Student: The target is a ribosomal protein of the L7Ae/L30e/S12e/Gadd45 family from Eubacteriales: MNFLSTLGLCRKSGRLIHGFDPVCEELKNPKSKIAGVILASDVSEKTQKEMRFFCDKYSALLSQCDCTMDEIKSVLGKRTGVLAVLDEGLYASLTGEHKGK

The starting binder is a nanobody: QVQLQESGGGLVQPGGSLRLSCAASGFTISDNAMSWVRQAPGEGREWVSSIGPKKDRTFYAKSVKGRFTIARDNVKNTLYLLMDSLKSDDTAVYYCAKGATRIPSLFDSWGQGTQVTVSS

Backbone model:
């Protein structure tokens, strides 16, 4: 299953939070079920550094996908560069645990 | 100034064990997320494991979960990776890095690496 199809499953199953501010707010929740955060390929350096700061502070994994914000919009209906996944299995699938070529 | 020095690599047979160390200076390991990343010959860098600040959470790549253990010693300001049940696929240069990201370009600093070779 490719990234965008799996992302659609995350949304449909209620396992996705998207957007910088909603993700940061959920990261602060001590009962948060965020398994990890994924950045779009074309987010700004500022967004990368800020999200790294929050993920480091609140002990969440941070990954980046190959999809642009426009490609993510085609699945979610909104242009966003920041995705939080609320399921470890779905996060592993989206991030491609295998870092080879 | 932040400095990281990895050590403890070597040649080991399949099924063997190693403990990697990463001595840190210029910052306090317990206040920061820390990671191990590895790079096999001819491949990109692969995230292995992370530990959050205050020893709260540990994270492992699927390929190493159950075999590797990340830990730190706050008195010695040192990060460890305990590697058990080593396989040939674990052969790589292992780096420690500051941060819990799977995005290698976002690590602020890392060491020069320590070689682990698993061969019969």
């Amino acid at each position: 299953m490719n990234f965008l199809s799996t992302l659609g499953l995350c949304r449909k199953s209620g396992r996705l939070i998207h957007g910088f501010d909603p993700v940061c707010e959920e990261l602060k929740n001590p009962k948060s079920k965020i398994a990890g955060v994924i950045l779009a390929s074309d987010v700004s350096e500022k967004t990368q550094k800020e999200m790294r700061f929050f993920c480091d502070k609140y002990s969440a994994l941070l990954s980046q996908c190959d999809c642009t914000m426009d490609e993510i919009k085609s699945v979610l209906g909104k242009r966003t560069g920041v995705l939080a996944v609320l399921d470890e299995g779905l996060y592993a699938s989206l991030t491609g645990e295998h870092k080879g070529k | 100034q932040v400095q990281l020095q990895e050590s403890g690599g070597g040649l080991v047979q399949p099924g063997g064990s190693l403990r990697l160390s990463c001595a840190a200076s210029g910052f306090t390991i317990s206040d920061n997320a820390m990671s191990w990343v590895r790079q096999a010959p001819g491949e990109g860098r692969e995230w292995v494991s992370s530990i959050g600040p205050k020893k709260d959470r540990t994270f492992y790549a699927k390929s190493v979960k159950g075999r590797f253990t990340i830990a730190r010693d706050n008195v010695k300001n040192t990060l460890y990776l305990l590697m058990d049940s080593l396989k040939s696929d674990d052969t790589a240069v292992y780096y420690c890095a500051k941060g819990a990201t799977r995005i290698p370009s976002l690590f602020d600093s890392w060491g020069q690496g320590t070689q682990v070779t698993v061969s019969s």

How does it sit on the target?

Tutor: Every structure and binding effect here comes from computation, not measurement. Numbering runs sequentially along each chain. The binder's CDR3 loop pairs its backbone with target Leu62 on a strand and also meets helix residues Gln48, Arg52 and Asp56. CDR2 and framework Trp47 cover the target loop around Ser59 and Leu61.

Student: The first trial is p.Ala33Tyr in CDR1, where alanine rests against target Asp56. Is it expected to enhance or reduce affinity?

Tutor: It is expected to do neither, so the parent sequence, our best so far, stays. The pose shifts and Tyr33 meets target Ser59 and Leu61. New CDR2 bonds may offset the contacts lost elsewhere.

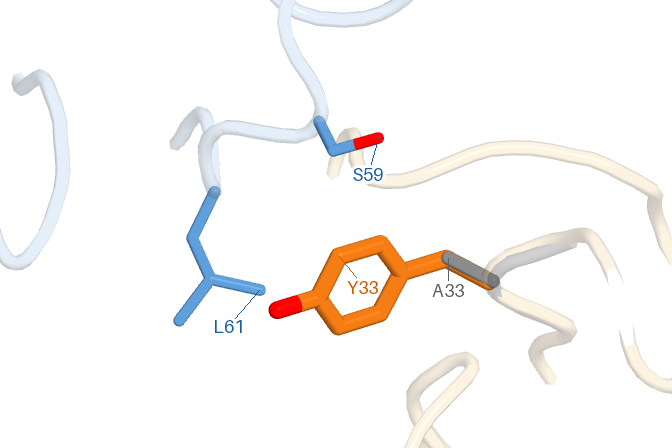
The p.Ala33Tyr substitution, with the old side chain in gray overlaid on the new pose, the new one in orange, and target Ser59 and Leu61 in blue. Dashes in these pictures mark polar contacts in a single prediction; some don't hold up in repeat predictions, and the text doesn't count them.

Student: In CDR3, Arg102 pairs backbones with target Leu62 and hydrogen-bonds to Thr95. Would you keep p.Arg102Asn or drop it?

Tutor: Either way, predicted binding hardly moves, and arginine stays. In a shifted pose, Asn102 retains the backbone pairing, touches target Ser63 and bonds to Glu97, apparently trading one polar contact for another.

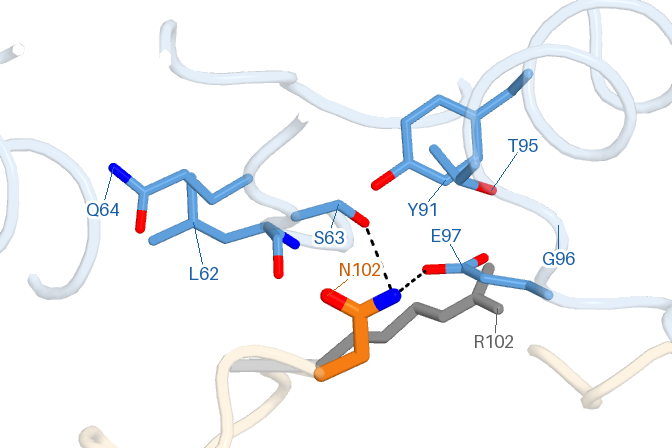
The p.Arg102Asn site with target Leu62, Ser63, Thr95 and Glu97.

Student: CDR3's Phe107 only grazes target Arg52. Should p.Phe107Leu be considered a downgrade?

Tutor: No, it is predicted to be a lateral move and is not adopted. Leucine also just brushes Arg52. Binder Arg102 gains contact with target Leu61 while binder Phe59 loses target Ser59, perhaps an even exchange.

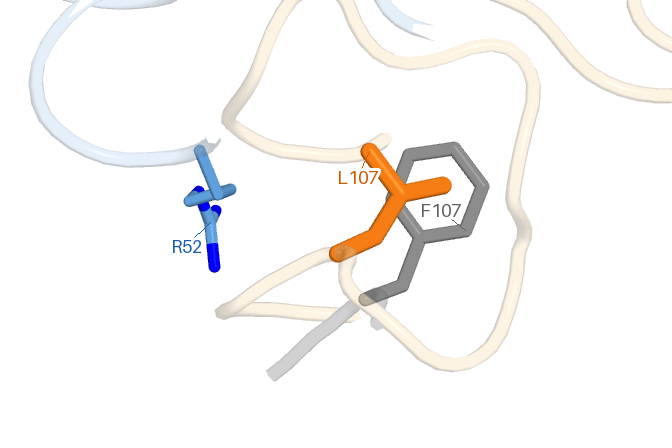
The p.Phe107Leu site with target Arg52.

Student: Ser50 in CDR2 scarcely reaches target Leu61. Would p.Ser50Thr outcompete the parent sequence?

Tutor: No, it is predicted to lose. No reliable pose emerges, so contacts cannot say why, though there may be little room for the added methyl group.

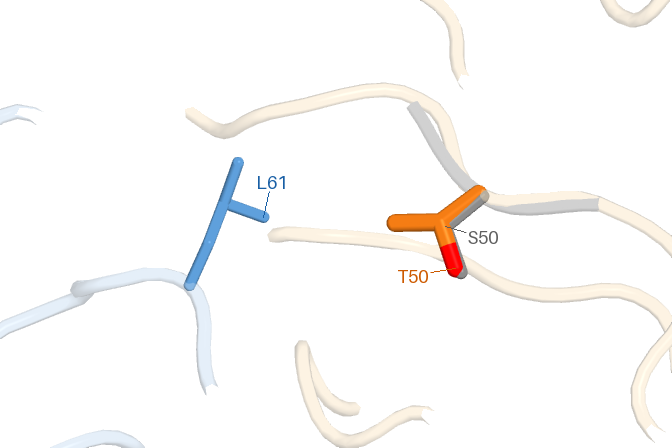
An overlay of p.Ser50Thr with target Leu61.

Student: Pro104 in CDR3 has no lasting contact with the target. Is p.Pro104Ile expected to enhance or reduce affinity?

Tutor: To enhance it, and this becomes the parent sequence. Ile104 makes no lasting contact either, but binder Phe59 gains target Ala60 and binder Arg102 gains Leu61, while binder Asp108 loses its salt bridge to Arg52. Removing proline's constraint may let the loop settle better.

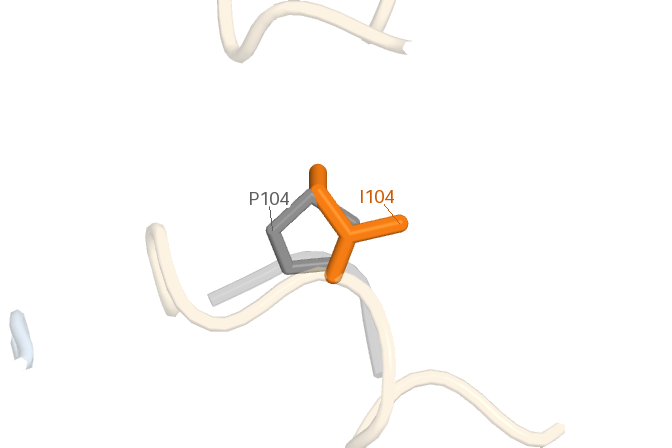
The p.Pro104Ile site, with no target residue near enough to draw.

Student: The backbone of CDR3's Ala100 hydrogen-bonds to target Asp56 and Leu62. Would you keep p.Ala100Tyr or drop it?

Tutor: Drop it; predicted binding suffers badly. Tyr100 lies against target Leu61, but both bonds vanish, the pose shifts, and binder Ala33 and Trp47 lose their contacts. The rigid ring is probably too large for this spot.

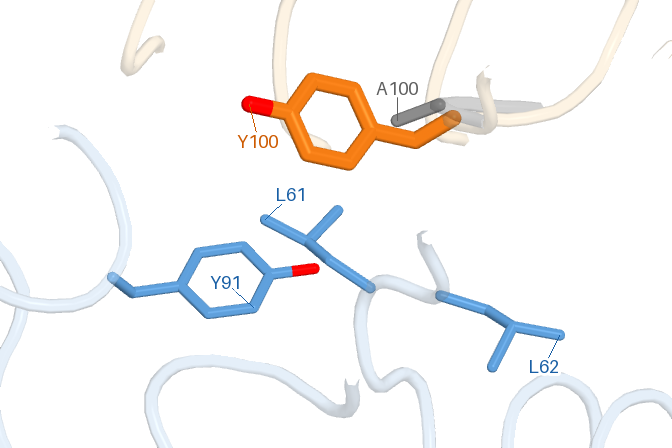
An overlay of p.Ala100Tyr with target Leu61, Leu62 and Tyr91.

Student: The binder's own Asp56, in CDR2, has no consistent partner on the target. Is p.Asp56Gly a downgrade?

Tutor: No, essentially a sideways step in the prediction, so the parent sequence stands. Glycine finds no partner either, suggesting that this side chain contributes little.

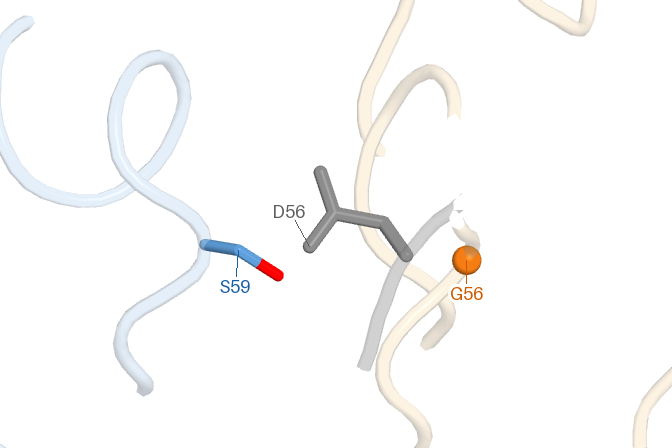
The binder's p.Asp56Gly site with target Ser59.

Student: Binder Ala33 still rests on target Asp56. Would p.Ala33Arg outcompete the parent sequence?

Tutor: No, it is expected to lose by a wide margin. Arginine near aspartate sounds attractive, but there is no trustworthy pose to interpret. Tyrosine is tolerated in the starting design, so size alone may not be the reason.

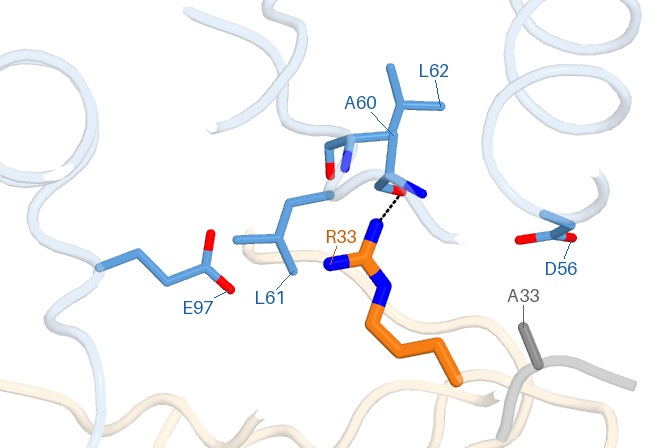
The p.Ala33Arg site with target Asp56, Ala60, Leu61 and Glu97.

Student: Ile103 in CDR3 lies across target Leu62, Ser63 and Gln64. Should we expect p.Ile103Leu to raise or lower affinity?

Tutor: Expect it to lower affinity, so isoleucine stays. Leucine keeps Leu62 and Gln64 but misses Ser63, and binder Phe59 loses target Ser59 and Ala60. Isoleucine's branch near the backbone seems to fit this strand better.

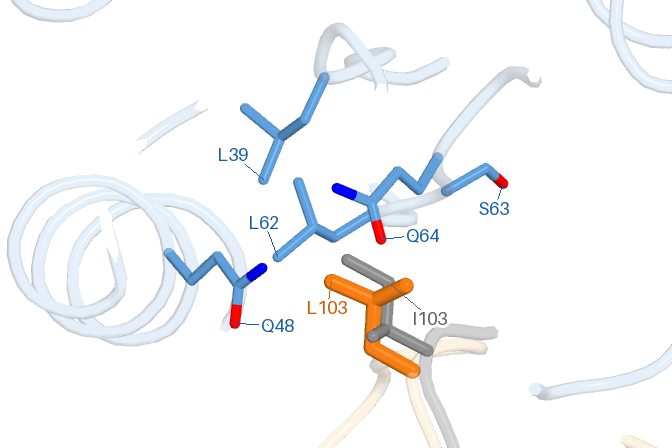
The p.Ile103Leu site with target Leu62, Ser63 and Gln64.

Student: Binder Arg102 now touches target Leu61 and Ser63, pairs with Leu62, and hydrogen-bonds to Thr95 and Gly96. Would you keep p.Arg102Met?

Tutor: Keep it; predicted binding improves, and it joins the parent sequence. Methionine retains the Leu61, Leu62 and Ser63 contacts without the other two bonds. Since polar asparagine brings no gain, a nonpolar chain beside Leu61 may matter more than hydrogen bonds that water can also supply.

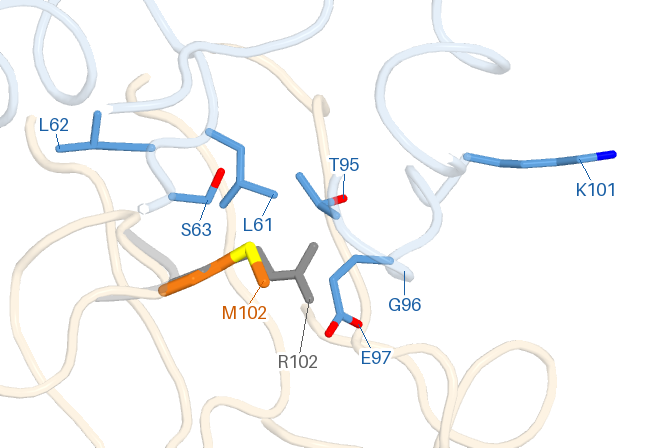
The p.Arg102Met site with target Leu61, Leu62, Ser63 and Thr95.

Student: Binder Ala100 holds target Asp56 through a backbone hydrogen bond. Should p.Ala100Leu count as a downgrade?

Tutor: No, a predicted upgrade, and it is carried forward. Leu100 preserves that bond and nestles against target Ser59, Ala60 and Leu61. Smaller than tyrosine and lacking its ring, it probably fills the space without displacing the binder.

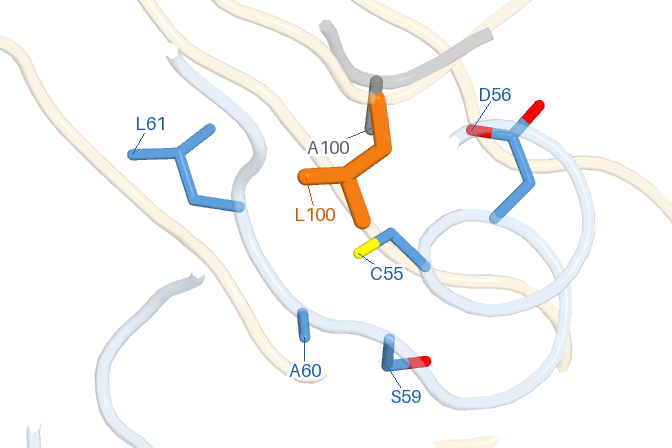
The p.Ala100Leu site with target Asp56, Ser59, Ala60 and Leu61.

Student: CDR3's Thr101 touches target Arg52 and hydrogen-bonds to the backbone of Leu62. Would p.Thr101Leu outcompete the parent sequence?

Tutor: No, it is predicted to lose heavily. Leucine touches both residues but has no hydroxyl for that bond. The loss likely leaves a target backbone group unsatisfied, and the return of binder Asp108's salt bridge to Arg52 does not compensate.

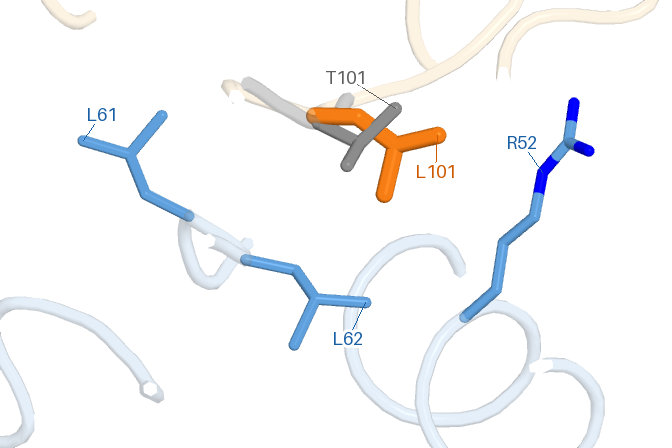
The p.Thr101Leu site with target Arg52, Leu61 and Leu62.

Student: Arg57 in CDR2 leans on target Ser59 and bonds to the backbones of Ile34 and Ser59. Is p.Arg57Lys expected to enhance or reduce affinity?

Tutor: Neither, by the prediction, and arginine remains. Lysine still touches Ser59 but makes neither hydrogen bond, which suggests that those bonds add little.

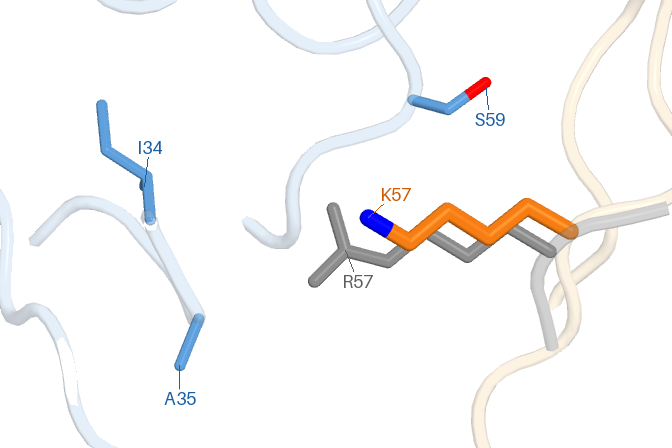
The p.Arg57Lys site with target Ile34, Ala35 and Ser59.

Student: The binder's Phe59, also in CDR2, covers target Ser59, Ala60 and Leu61. Would you keep p.Phe59Ser or drop it?

Tutor: Drop it; modelled binding falls sharply. The new serine reaches only Leu61. A small polar group presumably cannot replace the broad surface that the ring lays over this loop.

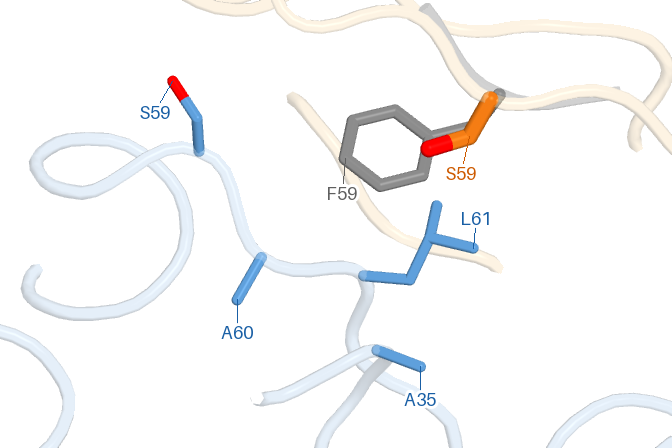
The binder's p.Phe59Ser site with target Ser59, Ala60 and Leu61.

Student: Binder Phe107 still only skims target Arg52. Is p.Phe107Leu a downgrade from the current parent sequence?

Tutor: No, here it is a predicted upgrade, and it is adopted. Leucine itself hardly reaches Arg52, but binder Asp108 regains its salt bridge there and binder Pro53 meets target Asp56, although binder Phe59 loses target Ser59. The effect looks indirect and, given the earlier neutral result, seems to depend on the other CDR3 substitutions.

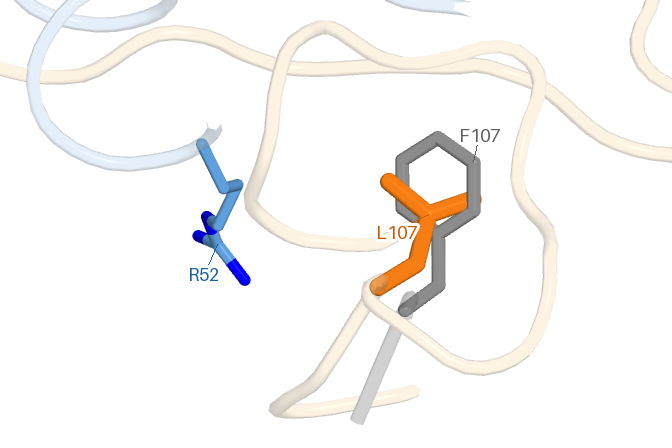
The p.Phe107Leu site beside target Arg52.

Student: Binder Leu100 bonds through its backbone to target Asp56 and touches it along with Ser59, Ala60 and Leu61. Would p.Leu100Pro outcompete the parent sequence?

Tutor: No, it is expected to fall far behind. In a shifted pose, proline touches target Arg52 and Asp56 and pairs with Leu62, but loses the loop contacts and the Asp56 bond. Its missing backbone NH and short reach are likely causes.

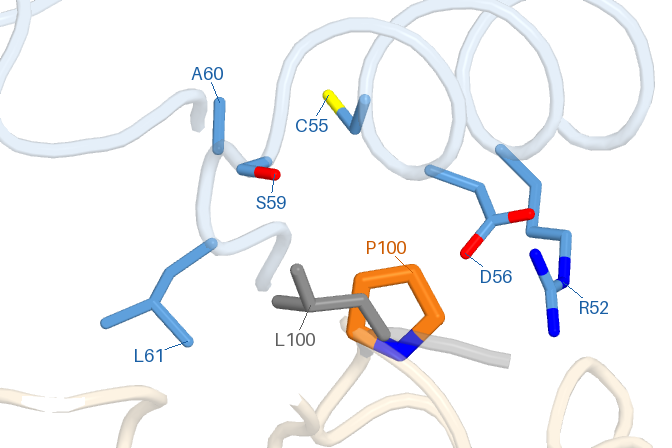
The p.Leu100Pro site with target Arg52, Asp56, Ser59 and Leu61.

Student: Which design comes out best overall?

Tutor: The one carrying p.Ala100Leu, p.Arg102Met, p.Pro104Ile and p.Phe107Leu: QVQLQESGGGLVQPGGSLRLSCAASGFTISDNAMSWVRQAPGEGREWVSSIGPKKDRTFYAKSVKGRFTIARDNVKNTLYLLMDSLKSDDTAVYYCAKGLTMIISLLDSWGQGTQVTVSS

It is predicted to bind far better than the starting design, with a confidently modelled interface.

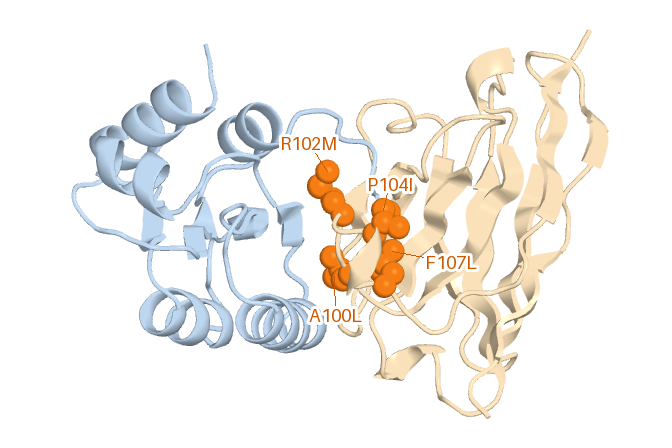
The final complex, with the target in pale blue, the binder in pale orange and the substituted side chains as orange spheres.

Student: So what does this target want from a binder?

Tutor: The predictions favor a CDR3 that hydrogen-bonds to target Asp56 and the Leu62 backbone, with well-fitted nonpolar side chains around those bonds. On the binder, that means a medium aliphatic residue like leucine at 100, threonine's hydroxyl at 101, methionine at 102 and isoleucine at 103. Aromatic Trp47 and Phe59 cover target Leu61, while binder Leu106 and Asp108 engage target Arg52. Isoleucine at 104 and, in this context, leucine at 107 appear to help indirectly.

They disfavor tyrosine or proline at binder position 100, leucine at 101 or 103, serine at 59, arginine at 33 and threonine at 50. Added nonpolar contact is favored where it leaves the pose and the central hydrogen bonds intact.